# Substitutions in an antibody Fv against bacterial dUTP diphosphatase

The target is a bacterial dUTP diphosphatase: MEQPRVMRLHEAALLPTRAHEWDAGWDVHADETVVIRPGETVKVRTGIAVGVPVGQVCDVRSRSGLASRGVVVANSPGTIDAGYVGEVCVLLHNQVRELHRVNRGDRIAQLVFLPINTTPLREVNALDESERGGAGFGSTGK

The starting Fv, numbered sequentially along each chain: VH: QVQLQQPGTELVKPGASVKLSCKASGYTFTSHDMHWVKQRPGQGLEWIGHIDPFEGVSNYNEKFKRMATLTVDKSSSTAYMQLSSLTSEDSAVYYCARESSSGPNPLDYWGQGTSVTVSS VL: EIQMTQTTSSLSASLGDRVTISCRASQDIENRLNWYQQKPDGTVKLLIYYTNKLHSGVPSRFSGSGSGTDYSLTISNLEQEDIATYFCQQSFMQLTTFGGGTKLEIK

Here is the predicted structure of the unmutated complex.
């Protein structure tokens, strides 16, 4: 599929990294230092922008190490659509009662690129019956 | 041309609130964070906080968190700062300043400032 | 919080002089240092960002240098319009802070 692109917004910005070429997630780094207080959500800049190809989406997902310490991406997964050319920013939320310091250069989230369906929704008057019926979001079907 | 338009003066009573405006023009309002900075007469500059006008997320200097509230109106490209429970220590010039989209993100354009006077 | 110190609060110089204004951070700020000019009427403008990068439209007689905790603004060939107060700012932390300012006057 078409290759996603990345750009540094300044010379000292850190490019996303992954440990292995088959890993889905690209670790993205903080481009500033910030203290996140208990219950606070803070926007953290990354110093990079990404080019998402048409037909793909880029998710901004929590890292498991940070999440296990109670620091998560607040709108996980975040969504970067094709055509967005601004700085990648991460909304971090501190779920615990202790301060959390993000240092510039820390890995604060991961980017995941996924193929998506871009065909328009078609309104219908009925959905075909299936084995599942309506059981997906409740214990009762239609 | 990038412009940040602020009213020149506000006169308020102690204990009252005031809502300061910053009308932006000449750029895409939602593409740049807006910052607010305080300067007491004859003193230096003190950062109050900033707001992302696209997401509406704001972050504050803890010193101001109990008295300052940042909001935006996307349709009028206007940023607002509400200051509450004012005292004479809050008499100052209050600037809005735009964050550059080029990192590492300086404050590249400033309003002319609003002079707030708190007196009985 | 990172403290930014401009030890010289006021400075007098003659037209044509070369002037250097110093700024010290309480910790390493990795070159995330900006300079602003505030004219006597209160107008504030960005001069230099990221230690030494000149903002658009700023005369080339302004330059910046430094690293770590120590930074400088230099004005070569001082002109009358340079009467102003100059502030440094660290943008290393999201909680950004400014120096106390250096007021420049022409003799």
């Amino acid at each position: 599929m078409e290759q996603p692109r990345v750009m540094r917004l300044h010379e000292a910005a850190l490019l996303p990294t992954r440990a292995h070429e088959w890993d889905a997630g690209w670790d993205v780094h903080a481009d500033e230092t910030v203290v996140i207080r208990p219950g606070e959500t803070v926007k953290v800049r990354t110093g990079i922008a990404v080019g998402v190809p048409v037909g793909q989406v880029c998710d901004v997902r929590s890292r498991s190490g940070l999440a296990s310490r109670g620091v998560v991406v607040a709108n996980s997964p975040g969504t970067i659509d094709a055509g967005y050319v601004g700085e990648v920013c991460v909304l971090l939320h501190n779920q615990v009662r202790e301060l959390h310091r993000v240092n510039r250069g820390d890995r604060i989230a991961q980017l995941v690129f996924l193929p998506i369906n871009t065909t328009p929704l078609r309104e219908v008057n009925a959905l075909d019956e299936s084995e599942r019926g309506g059981a997906g979001f409740g214990s009762t079907g239609k | 041309q990038v412009q940040l338009q602020q009213p020149g003066t506000e006169l308020v009573k102690p204990g009252a609130s005031v809502k300061l405006s910053c009308k932006a023009s000449g750029y895409t309002f939602t593409s740049h964070d807006m910052h607010w900075v305080k300067q007491r007469p004859g003193q230096g500059l003190e950062w109050i906080g900033h707001i992302d006008p696209f997401e509406g997320v704001s972050n504050y200097n803890e010193k101001f968190k109990r008295m300052a509230t940042l909001t935006v109106d996307k349709s009028s490209s206007t940023a607002y700062m509400q200051l509450s429970s004012l005292t004479s220590e809050d008499s100052a010039v209050y600037y809005c300043a735009r964050e550059s989209s080029s990192g590492p993100n300086p404050l590249d354009y400033w309003g002319q400032g609003t002079s707030v006077t708190v007196s009985s | 919080e990172i403290q930014m110190t401009q030890t010289t609060s006021s400075l007098s110089a003659s037209l044509g002089d070369r002037v250097t204004i110093s700024c010290r951070a309480s910790q390493d700020i990795e070159n995330r240092l900006n300079w602003y000019q505030q004219k006597p009427d209160g107008t504030v403008k960005l001069l230099i960002y990221y230690t030494n990068k000149l903002h658009s439209g700023v005369p080339s007689r302004f330059s910046g240098s430094g690293s770590g905790t120590d930074y400088s603004l230099t004005i070569s060939n001082l002109e009358q319009e340079d009467i102003a107060t100059y502030f440094c700012q660290q943008s290393f932390m999201q909680l950004t802070t400014f120096g106390g300012g250096t007021k420049l006057e022409i003799k």

Nothing here is measured: all structures and effects on binding are computed predictions.

## 1. Heavy-chain G103F

The G103F form of the binder is predicted to grip the target about as tightly as the starting sequence. In CDR-H3, glycine only grazes target L9 and H10, whereas phenylalanine rests against H10. Losses elsewhere may offset this, including the heavy-chain P104 contact with H10 and the heavy-chain N105 hydrogen bond to target R45. The starting sequence remains the parent sequence.

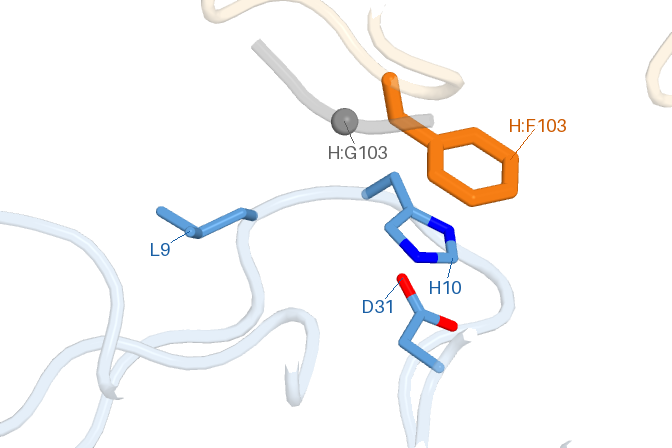
Heavy-chain G103F near target L9, H10 and D31, with the old side chain gray, the new one orange and target residues blue. In every panel, a dashed line is a polar contact in that particular model; the description keeps to bonds found in a majority of the models.

## 2. Heavy-chain E55I + G103F

Under E55I + G103F, predicted affinity moves upward. In CDR-H2, E55 has no lasting partner, but isoleucine packs against target L91, pairing two nonpolar side chains. F103 again meets target H10. Since G103F alone is neutral, the gain probably comes from I55, by itself or together with F103. Both substitutions enter the parent sequence.

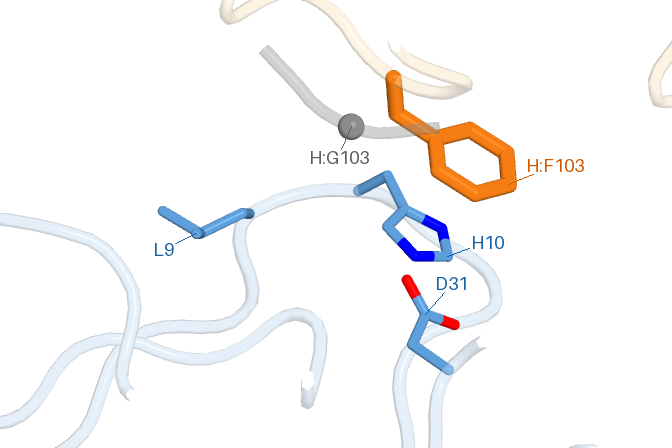
Heavy-chain G103F beside target L9, H10 and D31.

## 3. Heavy-chain F54N

Following F54N, the binder is expected to bind more strongly. Neither side chain at this CDR-H2 position makes a sustained contact with the target, so the contacts do not explain the gain. N54 is carried forward.

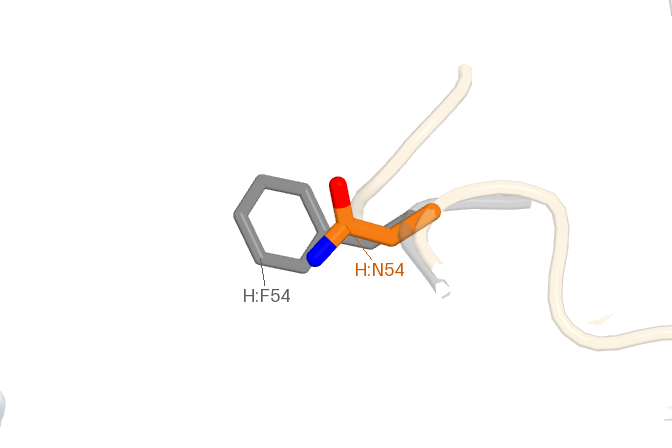
Heavy-chain F54N, with no target residue near enough to draw.

## 4. Heavy-chain D33N + F103R

Built from the parent sequence, the D33N + F103R design is predicted to be by far the weaker binder. In CDR-H1, D33 forms a salt bridge with target K43, which neutral asparagine cannot keep. R103 trades packing on target H10 for salt bridges with D31 and E87, but brings its positive charge near target R45. The lost bridge or the repulsion could be responsible. Neither substitution is kept.

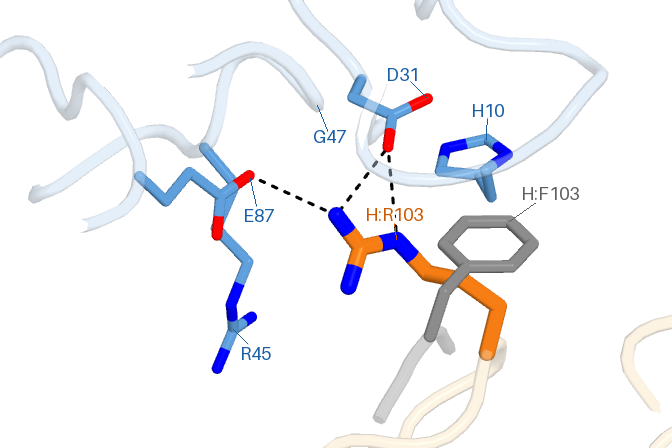
Heavy-chain F103R among target H10, D31, R45 and E87.

## 5. Light-chain F92D + M93N

Predicted affinity for the F92D + M93N design goes down. In CDR-L3, D92 retains the backbone hydrogen bond with target T33 and gains a salt bridge with target R104, but loses the ring's packing on T33. N93 touches T33 as methionine does. Meanwhile, heavy-chain N59 lets go of target T41 and V42. The new charge pair may not repay the removal of two nonpolar side chains. The parent sequence stands.

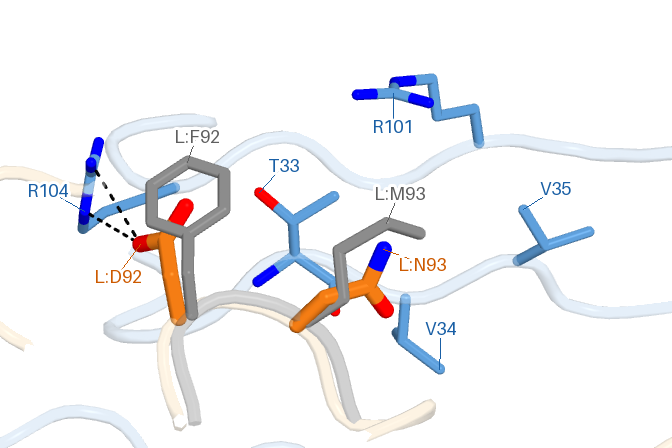
Light-chain F92D + M93N near target T33, V34, V35 and R104.

## 6. Heavy-chain S102T + light-chain F92L

The S102T + F92L form is modelled as gripping the target more tightly. Heavy-chain position 102, in CDR-H3, has no regular target partner before or after. Light-chain L92 keeps the backbone hydrogen bond with target T33, while its packing shifts from T33 to target R104. Leucine may suit the aliphatic stem of that arginine, but neither substitution is tested alone. Both join the parent sequence.

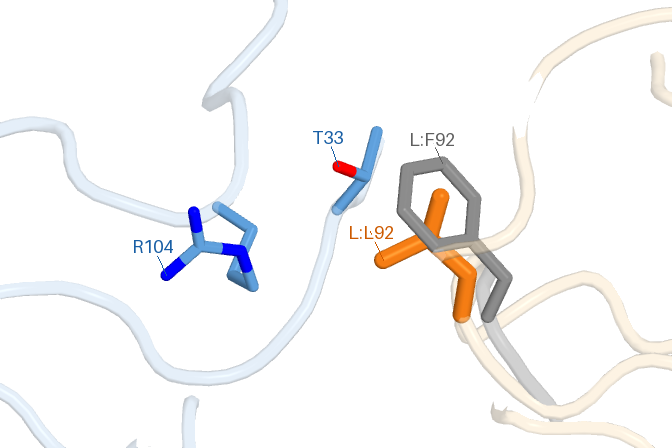
Light-chain F92L with target T33 and R104.

## 7. Heavy-chain I55Q + F103A

Under I55Q + F103A, computed affinity moves downward. Polar Q55 only brushes target K43 and L91, giving up isoleucine's packing on L91. A103 lacks the ring but still touches target H10, and L9 as well. The result fits the value of I55 suggested by design 2, although the alanine may share the blame. The pair is dropped.

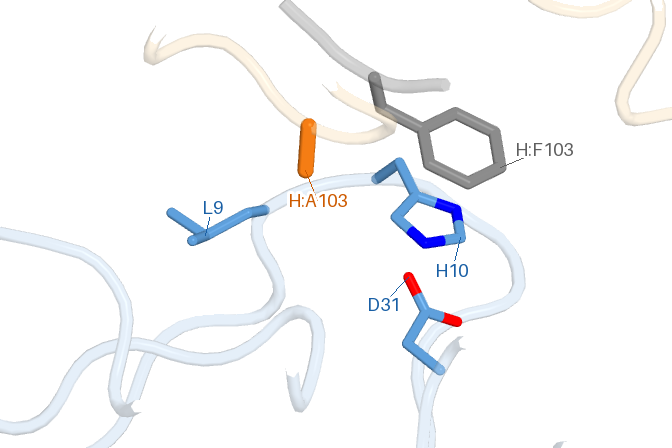
Heavy-chain F103A near target L9, H10 and D31.

## 8. Heavy-chain F103I + light-chain R32Y

Following F103I + R32Y, the binder is predicted to bind more weakly. Heavy-chain I103 loses the contact with target H10. In CDR-L1, R32 holds target D31 through a salt bridge and a hydrogen bond to its backbone. Tyrosine hydrogen-bonds to D31 and lies against target H10 and R104, but has no charge to offer. Either loss could matter, and the parent sequence is unchanged.

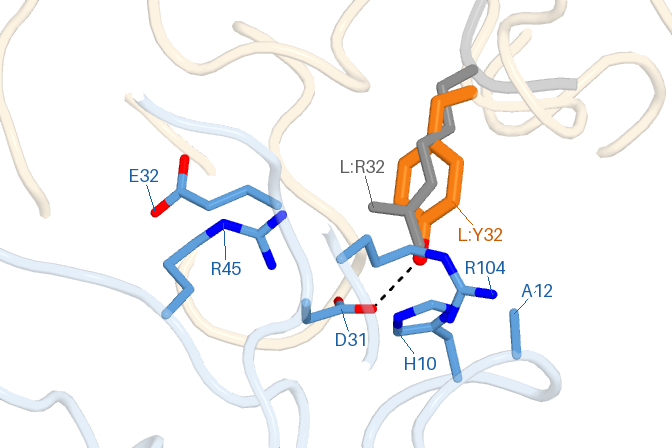
Light-chain R32Y among target H10, D31, R45 and R104.

## 9. Heavy-chain F103H

The F103H design, made from the parent sequence, is predicted to be neither clearly stronger nor weaker. Histidine keeps the contact with target H10, reaches L9 and hydrogen-bonds to E87. Hydrogen bonds disappear elsewhere, including that from heavy-chain N105 to target R45, so gains and losses may cancel. F103 stays.

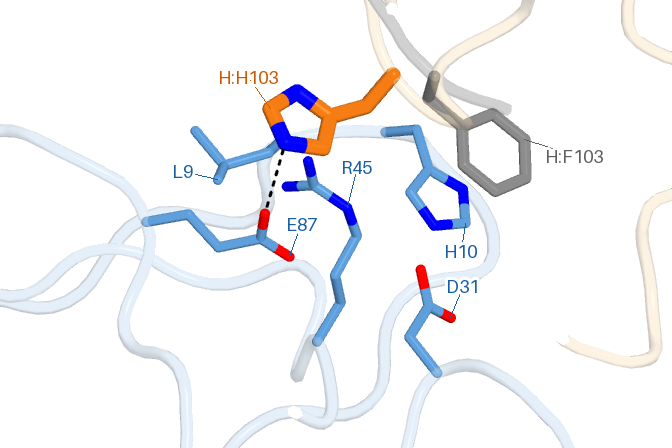
Heavy-chain F103H with target L9, H10, R45 and E87.

## 10. Heavy-chain V57F + light-chain R32K

Predicted affinity for V57F + R32K goes down sharply. In CDR-H2, F57 turns valine's glancing contacts into packing on target T41, V42 and L91, but heavy-chain I55 loses its place against L91. Light-chain K32 is still positive, yet it no longer pairs with target D31 and remains near the like charge of target R104. Both changes plausibly contribute, and neither is retained.

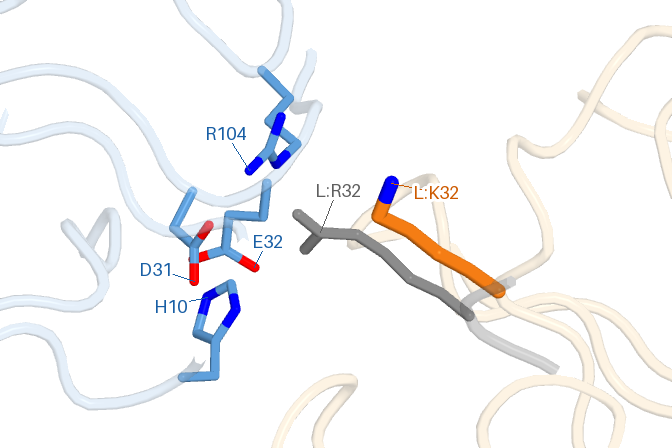
Light-chain R32K near target H10, D31, E32 and R104.

## 11. Light-chain R32H

The R32H form is expected to grip the target less tightly. Histidine rests against target R104 but loses all of arginine's interactions with target D31. This design isolates position 32. Together with the tyrosine and lysine designs, it suggests that D31 is best served by arginine's combination of reach, charge and hydrogen-bond donors, despite the nearby target arginines. R32 stays.

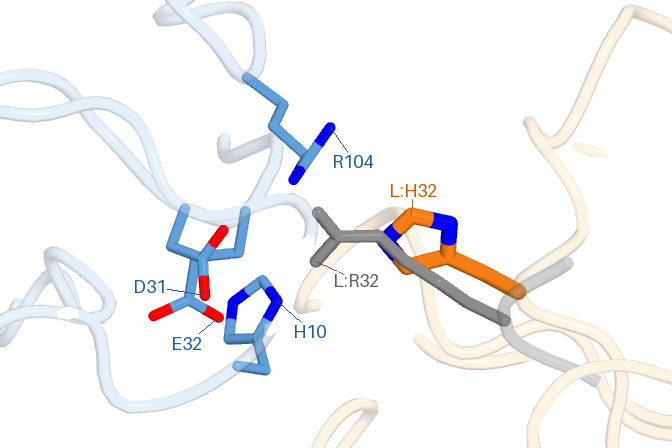
Light-chain R32H beside target H10, D31, E32 and R104.

## 12. Light-chain M93T + Q94W

Under M93T + Q94W, modelled affinity moves steeply downward. In CDR-L3, T93 preserves packing on target T33. W94 keeps the backbone pairing with T33 and lies against target V34 and R37, but forfeits glutamine's hydrogen bonds to target E32 and the K43 backbone. Those polar losses are a likely cause, though an effect of T93 cannot be excluded. The parent sequence stands.

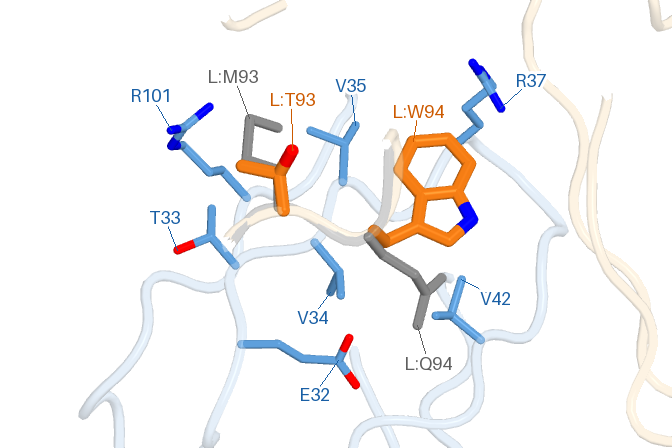
Light-chain M93T + Q94W among target E32, T33, V34 and R37.

## 13. Heavy-chain D33Y + light-chain S91K

Following D33Y + S91K, the binder is computed to bind more weakly. Heavy-chain Y33 touches target K43 without aspartate's salt bridge, and heavy-chain N105 loses its hydrogen bond to target R45. Light-chain position 91, in CDR-L3, has no consistent target contact as serine or lysine. As in design 4, removing the D33 charge may be costly, but a second substitution clouds the inference. Both are discarded.

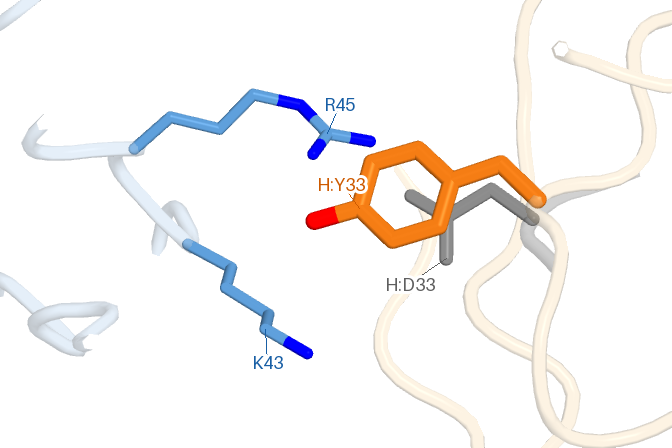
Heavy-chain D33Y with target K43 and R45.

## 14. Heavy-chain N59S

Compared with the parent sequence it comes from, the N59S design is predicted to be about an equal binder. In CDR-H2, asparagine hydrogen-bonds to target E40 and the T41 backbone and packs against V42, while the shorter serine merely skims V42. Heavy-chain K65 gains a salt bridge with E40, which may compensate, or the asparagine's contacts may be worth little. N59 stays.

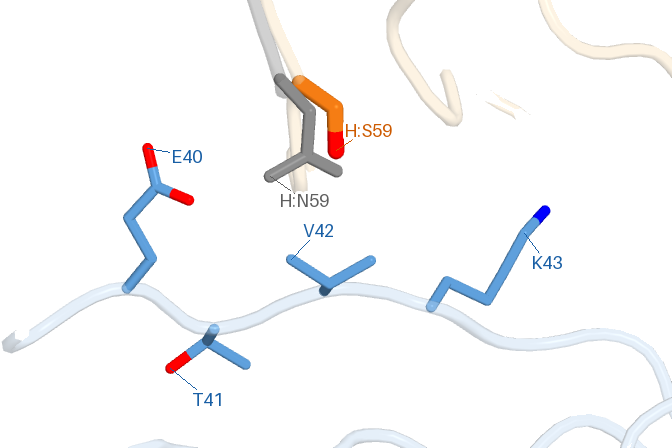
Heavy-chain N59S alongside target E40, T41, V42 and K43.

## 15. Heavy-chain E99D

Predicted affinity for the E99D design stays about the same. In CDR-H3, glutamate hardly meets target R45, whereas aspartate forms a salt bridge with it. The contacts do not explain why this brings no benefit, although charged groups generally pay a price for shedding water when they pair. E99 stays.

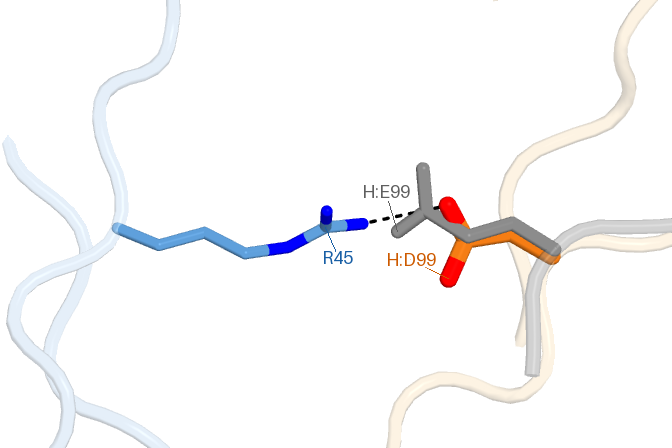
Heavy-chain E99D next to target R45.

## 16. Heavy-chain F103L + light-chain E30W

The F103L + E30W form is predicted to grip the target far less tightly. Heavy-chain L103 keeps contact with target H10 and adds L9, G47 and E87. In CDR-L1, however, W30 only grazes target R104, where glutamate makes a salt bridge. Light-chain R32 also loses its packing on R104 and its hydrogen bond to the target D31 backbone. Disruption of this polar cluster is a plausible cause, though the substitutions are not separated. Neither is kept.

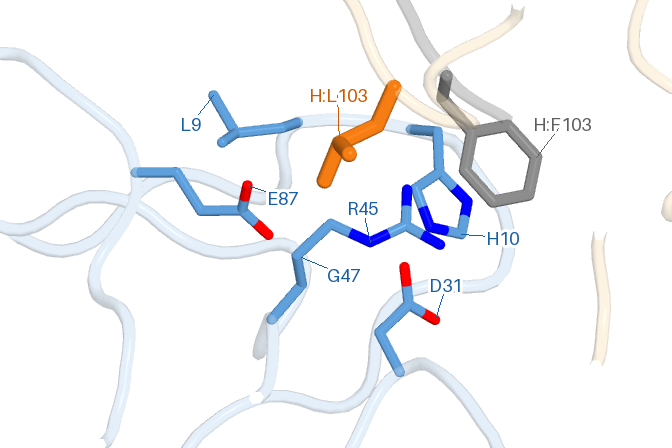
Heavy-chain F103L among target L9, H10, G47 and E87.

## The final sequence and what the target wants

Design 6 is the best overall and is predicted to bind far more strongly than the start. It carries heavy-chain F54N + E55I + S102T + G103F and light-chain F92L.

Its sequence is: VH: QVQLQQPGTELVKPGASVKLSCKASGYTFTSHDMHWVKQRPGQGLEWIGHIDPNIGVSNYNEKFKRMATLTVDKSSSTAYMQLSSLTSEDSAVYYCARESSTFPNPLDYWGQGTSVTVSS VL: EIQMTQTTSSLSASLGDRVTISCRASQDIENRLNWYQQKPDGTVKLLIYYTNKLHSGVPSRFSGSGSGTDYSLTISNLEQEDIATYFCQQSLMQLTTFGGGTKLEIK

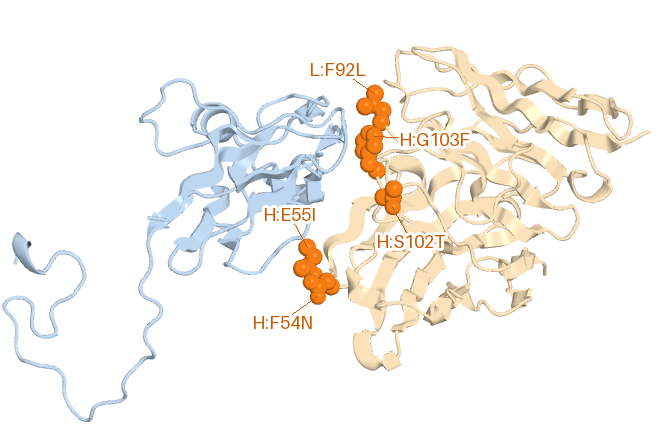
The final complex, with the target pale blue, the binder pale orange and side chains that differ from the start as orange spheres.

The predictions favor matched charges and hydrogen bonds. The clearest case is light-chain arginine 32 facing target D31. Paired substitutions also point to acidic side chains at heavy-chain 33 and light-chain 30, opposite target K43 and R104, and to glutamine at light-chain 94, linking target E32 and the K43 backbone.

Around these, the predictions favor nonpolar packing: isoleucine at heavy-chain 55 against target L91 and, less certainly, leucine at light-chain 92 against target R104. Heavy-chain 103 accepts phenylalanine or histidine against target H10, though phenylalanine alone brings no gain over glycine. At heavy-chain 54, asparagine is preferred to phenylalanine without a direct contact to explain it.

The predictions argue against exchanging the polar anchors for aromatic bulk, or assuming that lysine can stand in for arginine. Nor is an added salt bridge enough: those introduced at heavy-chain 99 and 103 and light-chain 92 all occur in designs with no predicted improvement.